# Shaping an antibody Fv around a methionine-rich site

A helical methionine, met by both antibody chains, is the most distinctive residue of this site on a DUF1858 domain-containing protein from Actinomycetes. Other methionines surround it, giving a largely hydrophobic surface. All structures and binding effects described here are computed, not measured.

Target: MAKYDINTTKLGELLDDPQVVAIFDKHAPGLTNNPMLGMAKGMTAGQAMSMAGGMVGQEKLAAIKAEVEAL

Starting Fv: VH: EVQLVQSGAEVKKPGSSVKVSCKASGGSNRYYFDSWVRQAPGQGLEWMGGIFLFPGYANYAQKFQGRVTITADESTSTAYMELSSLRSEDTAVYYCARHELNLRNLEVSWGQGTLVTVSS VL: NFMLTQPHSVSESPGKTVTISCTRSSGDIEKIYPYWYQQRPGSAPTTVIYRENKRPSGVPDRFSGSIDSSSNSASLTISGLKTEDEADYYCQSFDPKEEYMVFGGGTKLTVL

This is the structural model for those sequences.
Amino acid sequence: MAKYDINTTKLGELLDDPQVVAIFDKHAPGLTNNPMLGMAKGMTAGQAMSMAGGMVGQEKLAAIKAEVEAL
Amino acid sequence: EVQLVQSGAEVKKPGSSVKVSCKASGGSNRYYFDSWVRQAPGQGLEWMGGIFLFPGYANYAQKFQGRVTITADESTSTAYMELSSLRSEDTAVYYCARHELNLRNLEVSWGQGTLVTVSS
Amino acid sequence: NFMLTQPHSVSESPGKTVTISCTRSSGDIEKIYPYWYQQRPGSAPTTVIYRENKRPSGVPDRFSGSIDSSSNSASLTISGLKTEDEADYYCQSFDPKEEYMVFGGGTKLTVL
């Protein structure tokens, strides 16, 4: 059903998907240009989401999560 | 701003381990990447690895993989670096450096350094 | 991995301007965020430029950072040189492909 699994998909895998990058850019402009993002490529999607919630806020995180899960 | 305070200097024997701490004060935000950077006498800065305090995700320079362990206690805003199987070439000043992950402010703070001397 | 290459040393007189270069060996300089650190003898590094061209609080405006795509390099420019500027200077960035922090070799600035 879902293209990605929050517990096993790595952030680097998400960042390689242009559809996912477009979702990030839409809701959190500048996030994909953060130089520290590449240092986190080995985080699971769940770990990255937990960290991002504090950085971008829960409302934006929920929107990103919903759109990624709908892929 | 954030102040980083490291543990004191250490003298170690070859083959032993050292654990250096880096405690932040003045910050309540847990969204930091703390790096460990060393400087041997007369040499430049060498990155060893770092950790995202939350969720505790560490990464390492390949040169140190297997000998270095970087951990954090997010509740105390403290990072730790442990280097094992010490040799004389590991004599250096060890620094922590904190990169703030705030999208609007990517400032970097440095600890005062910790001298680790490895001698027989 | 890419490298960041700096001159080993530069010198200039008080009151003058010096530029320290930091050249990226592969990939585009504008796709990374160069940082600059000052290290006086016997002291910890301090940040003088972050995020390419930004100054932390307390860093005088005579310190500036820039990039030049044609030479694939970042530059630290120090105008109105003072004897207290004599230090080692390091550029730094991240390699997003390798989960790696890259330092330049450092530049010794002598103020004569």

Numbering is sequential along each chain and follows no antibody scheme. Binder residues are marked heavy or light; the rest are the target's.

That central methionine, Met39, initially lies against heavy Phe33, heavy Trp47, heavy Phe52, light Phe94 and light Glu99. Each step mutates the incumbent, the best design so far, and is judged against it.

## CDR-H3 and the surroundings of Met39

The first step changes heavy Leu103 to Ile in CDR-H3, and predicted affinity holds steady. Leucine rests on Leu31 and Asn34, whereas isoleucine only grazes Pro29 and Asn34, so this packing seems to contribute little at this stage. The starting design remains the incumbent.

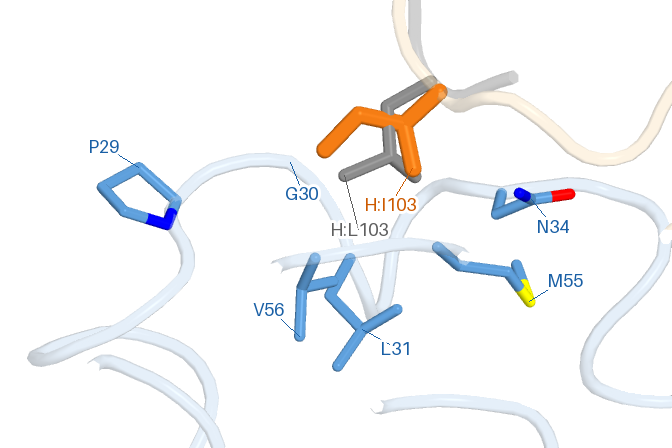
Heavy Leu103 to Ile near Pro29, Leu31 and Asn34, with the old side chain gray, the new one orange and target residues blue. Throughout, dashed lines are the polar contacts of just the one model drawn; a bond that most other predictions lack is treated as absent in the text.

Mutating light Met101 to Asp in CDR-L3 leaves predicted binding about the same. Either side chain only brushes Met39, and light Glu99 loses its hydrogen bond to the Lys41 backbone without evident cost. Methionine stays.

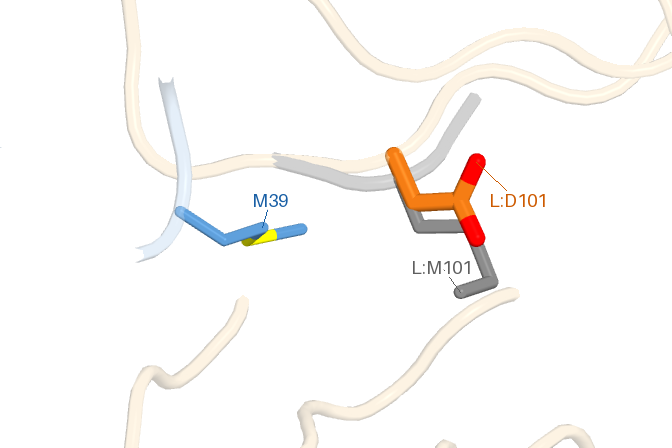
Light Met101 to Asp beside Met39.

With light Phe94 to Ile and light Glu98 to Arg, both in CDR-L3, predicted affinity rises. Isoleucine keeps the ring's contacts with Pro35, Met36 and Met39 and adds Gly38, perhaps because a compact, branched side chain fits this helix more closely. Light position 98 makes no lasting contact in either form. Elsewhere, heavy Leu106 settles against Asn34, and hydrogen bonds link the heavy Leu101 backbone to Asn34 and light Arg51 to the target's Asn33 backbone. Both mutations enter the incumbent, and neither can be credited alone.

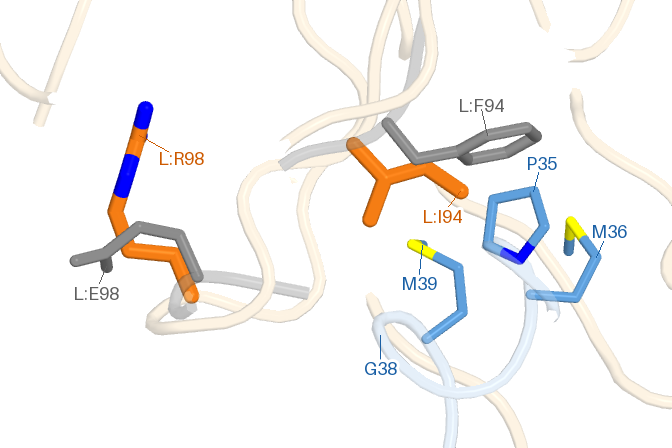
Light Phe94 to Ile and light Glu98 to Arg, with Pro35, Met36, Gly38 and Met39.

Heavy Phe33 to Tyr, in CDR-H1, is expected neither to help nor to hurt. Both rings cover Met36 and Met39, and the added hydroxyl gains no hydrogen bond to the target. Heavy Leu106 loses its packing against Asn34 and Pro35. Phenylalanine is retained.

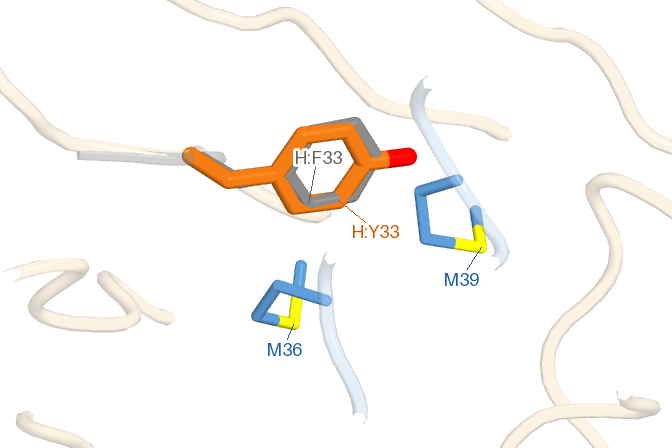
Heavy Phe33 to Tyr against Met36 and Met39.

## The target loops at Asn34 and Lys41 to Met43

When heavy Tyr57 changes to Asn in CDR-H2, the modelled interface deteriorates. Tyrosine spans Gly42 and Met43; asparagine keeps Met43 and hydrogen-bonds to Gln47 but leaves Gly42. A flat ring over the glycine is probably worth more than the new bond, even with added packing from heavy Asn59 and light Glu99. The mutation is dropped.

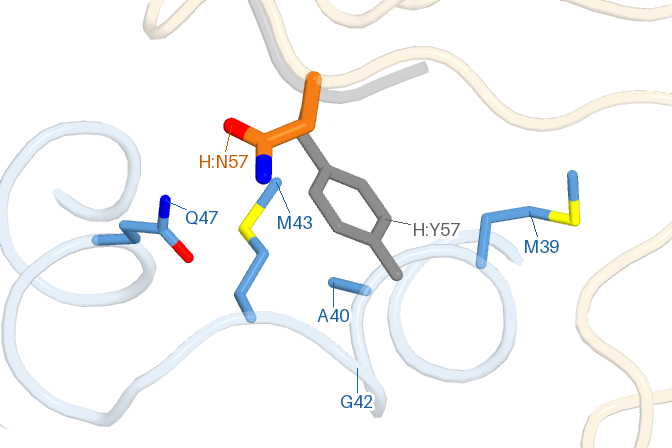
Heavy Tyr57 to Asn near Gly42, Met43 and Gln47.

The next step pairs heavy Asn102 to Lys in CDR-H3 with light Glu30 to Gly in CDR-L1, and predicted affinity is essentially unchanged. Heavy position 102, previously without a stable contact, gains a backbone hydrogen bond to Asn34 as heavy Leu101 loses its own. Light position 30 stays off the target. Other packing shifts both ways: heavy Phe52 gains Met36, for example, while heavy Leu101 leaves Met55. The incumbent stands.

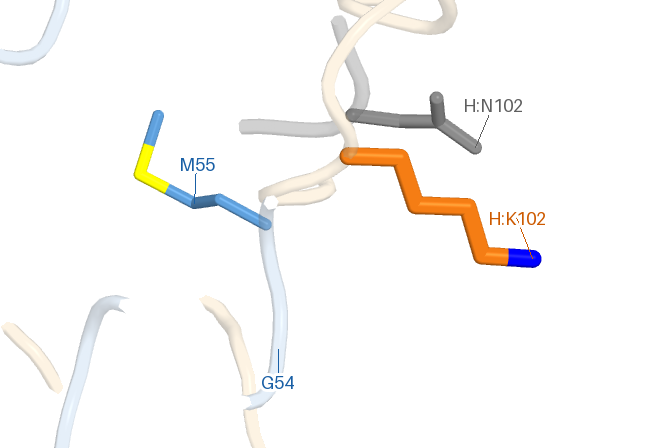
Heavy Asn102 to Lys, with Gly54 and Met55.

For heavy Asn102 to Lys alone, predicted binding is stronger. The backbone bond to Asn34 again shifts from heavy Leu101 to the lysine, but now the heavy Leu103 backbone also bonds to Asn34, and heavy Arg104 bonds to the Pro29 backbone. The lysine side chain finds no steady partner, so it may act through the loop's conformation. Comparison with the preceding step suggests that light Glu30 to Gly offsets the benefit. This single mutant becomes the incumbent.

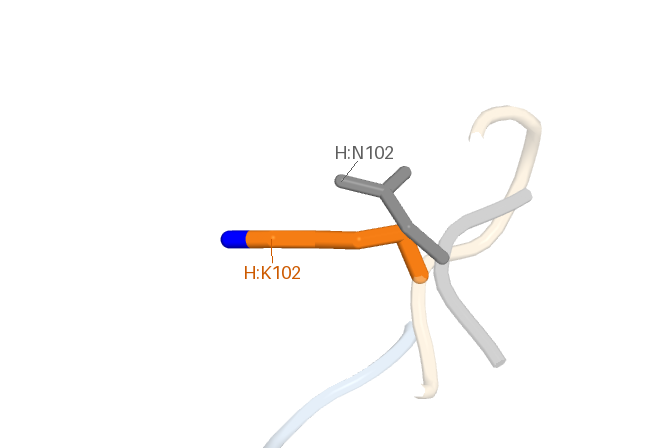
Heavy Asn102 to Lys, with no target residue near enough to be drawn.

Light Pro96 to Ser, in CDR-L3, is expected to hurt. A backbone hydrogen bond to Lys41 gives way to packing against Gly38, and heavy Leu103, heavy Arg104 and light Arg51 lose their hydrogen bonds to the target too. Proline's restricted backbone plausibly steadies a pose on which both chains depend, and it is kept.

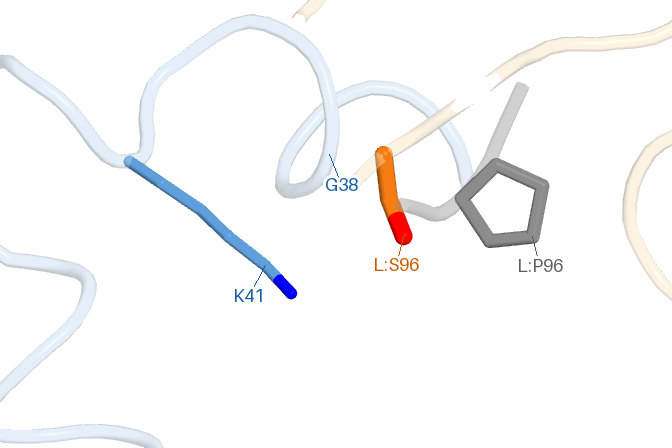
Light Pro96 to Ser near Gly38 and Lys41.

## The rim and the methionine core

Combining heavy Phe54 to Ala (CDR-H2), heavy Leu106 to Thr (CDR-H3) and light Lys97 to Thr (CDR-L3) increases predicted affinity. Phenylalanine leans on Ser50, whereas alanine only skims Ser50 and Met51. Heavy Thr106 gives up leucine's contacts with Asn34 and Pro35, light Thr97 loses a glancing contact with Lys41, and heavy Leu101 leaves Met51. These losses do not explain the gain, although removing a positive charge near Lys41 could contribute. All three mutations are carried forward as a group.

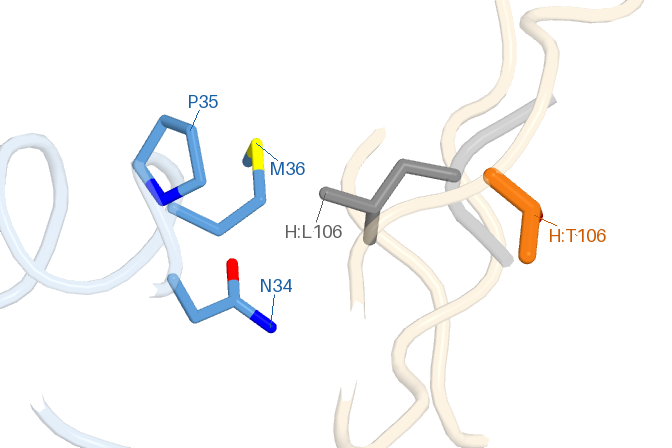
Heavy Leu106 to Thr beside Asn34, Pro35 and Met36.

After heavy Leu103 to Arg and light Tyr33 to Asn (CDR-L1), predicted binding is much as before. Arginine preserves the Leu31 contact and the backbone bond to Asn34 and reaches Ala28, but its charge approaches the similarly charged Lys60. Light Asn33 makes only faint contact with target Asn33 and Pro35, where tyrosine sits against the proline. Gains and losses may cancel; neither mutation is adopted.

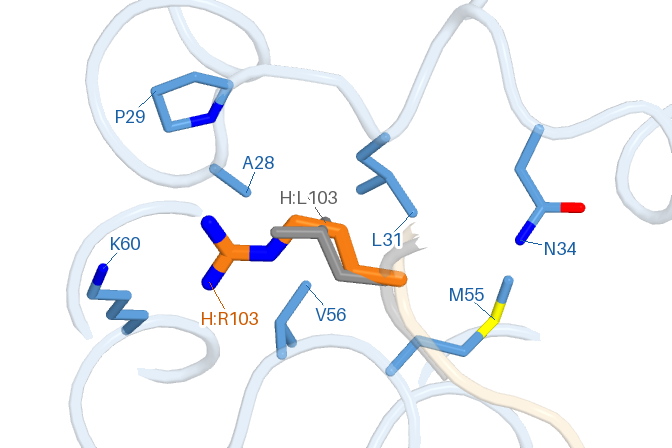
Heavy Leu103 to Arg among Ala28, Leu31, Asn34 and Lys60.

On changing light Ile94 to Trp, predicted affinity falls. The indole still meets Pro35, Met36 and Met39 but, like the original phenylalanine, misses Gly38. Light Met101 comes away from Met36 and Met39, and heavy Asn59 loses its packing against Met39, suggesting that the large ring crowds its neighbours. Isoleucine stays.

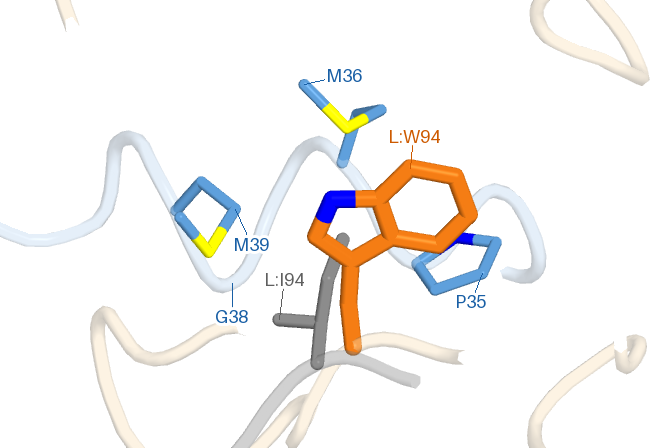
Light Ile94 to Trp with Pro35, Met36, Gly38 and Met39.

With heavy Phe52 to Met in CDR-H2 and heavy Leu103 to Met, predicted binding is far weaker. Heavy Met52 retains Met39, Ala40, Met43 and Met51 but loses Met36. Heavy Met103 keeps Leu31 and adds Ala28 and Val56, yet lacks the backbone bond to Asn34. Flexible side chains may define the fit less well, though the cost cannot be assigned to either mutation. Both are discarded.

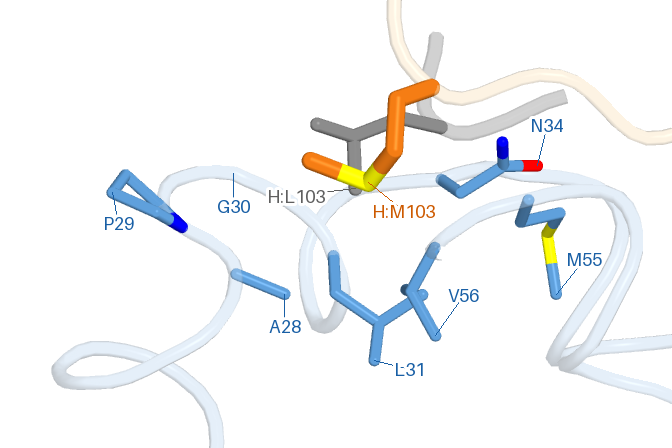
Heavy Leu103 to Met near Ala28, Leu31, Asn34 and Val56.

Heavy Tyr31 to Val in CDR-H1, together with heavy Ala54 to Gly, decreases predicted affinity. Valine holds Met51 and Gly54 while trading Gly53 for Met55, and the new glycine loses alanine's marginal contacts. Although heavy Tyr57 gains a bond to the Gly42 backbone, heavy Phe52 leaves Met36, light Tyr33 leaves Pro35 and heavy Leu103 loses its bond to Asn34. Such scattered changes suggest a shifted pose. The incumbent is unchanged.

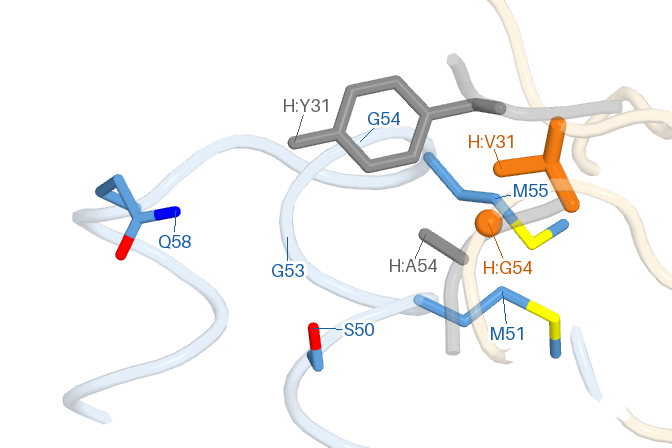
Heavy Tyr31 to Val and heavy Ala54 to Gly, with target Ser50, Met51, Gly53, Gly54 and Met55.

## The flanks of the Pro35 helix

When heavy Leu103 to Trp joins light Asp95 to Val and light Glu99 to Trp in CDR-L3, the modelled interface deteriorates sharply. The variant cannot be placed reliably on the target, so its contacts are unknown. In the incumbent, heavy Leu103 engages Leu31 and Asn34, light Asp95 grazes Gly38, and light Glu99 lies against Met39 while bonding to the Lys41 and Gly42 backbone. Added bulk or the loss of those bonds could be responsible. None of the mutations is kept.

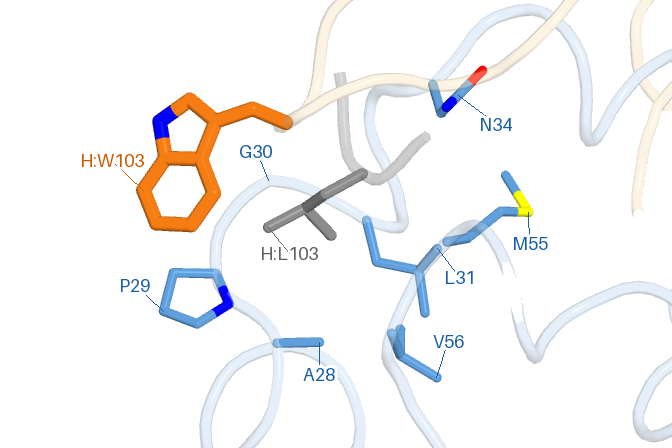
Heavy Leu103 to Trp, laid onto the earlier design's pose, near Leu31, Asn34, Met55 and Val56.

Heavy Asn105 to Asp in CDR-H3, with light Tyr33 to Ala, leaves predicted affinity about level. Aspartate presses against Pro35, which asparagine only brushes, while alanine gives up tyrosine's contact with that proline, a possible compensation. Heavy Leu101 regains Met51, and light Ile94 loses Met36 and Gly38. The incumbent is retained.

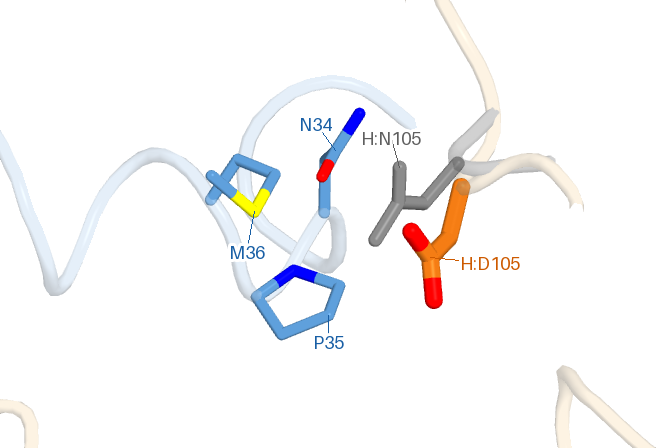
Heavy Asn105 to Asp beside Asn34, Pro35 and Met36.

## The interface as a whole

The best design carries heavy Phe54 to Ala, Asn102 to Lys and Leu106 to Thr, with light Phe94 to Ile, Lys97 to Thr and Glu98 to Arg. Its interface is confidently modelled, and its predicted binding is far stronger than that of the starting Fv.

Final Fv: VH: EVQLVQSGAEVKKPGSSVKVSCKASGGSNRYYFDSWVRQAPGQGLEWMGGIFLAPGYANYAQKFQGRVTITADESTSTAYMELSSLRSEDTAVYYCARHELKLRNTEVSWGQGTLVTVSS VL: NFMLTQPHSVSESPGKTVTISCTRSSGDIEKIYPYWYQQRPGSAPTTVIYRENKRPSGVPDRFSGSIDSSSNSASLTISGLKTEDEADYYCQSIDPTREYMVFGGGTKLTVL

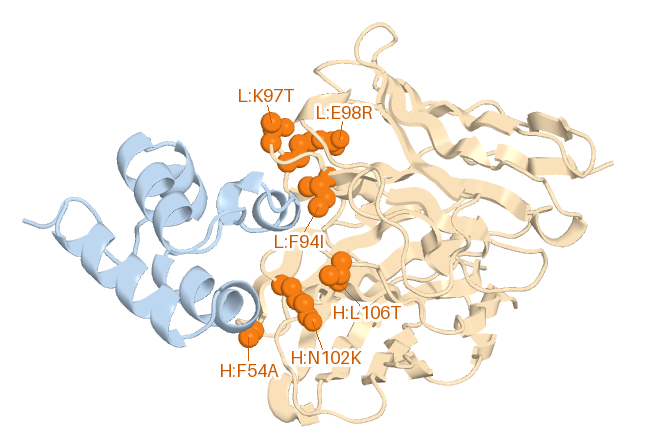
The final complex, with the target pale blue, the binder pale orange and side chains that differ from the start as orange spheres.

The predictions favor a hydrophobic enclosure for the target's methionines. Aromatic rings at heavy positions 33, 47 and 52 surround Met39, heavy Tyr57 covers Gly42 and Met43, heavy Tyr31 meets Met51, and heavy Leu101 bridges Met36 and Met55. Light position 94 appears best served by a compact, branched side chain.

Around this core, they favor hydrogen bonds involving backbone: light Glu99 to Lys41 and Gly42, heavy Asn59 to Met39, and heavy Lys102 and heavy Leu103 to Asn34, with light Pro96 probably supporting the pose. Large side chains seem dispensable at heavy positions 54 and 106 and light position 33. The predictions argue against tryptophan at light 94, serine at light 96 and asparagine at heavy 57. Less certainly, because the mutations come in combinations, they also argue against removing the rings at heavy 31 and 52 or placing tryptophan at heavy 103 and light 99.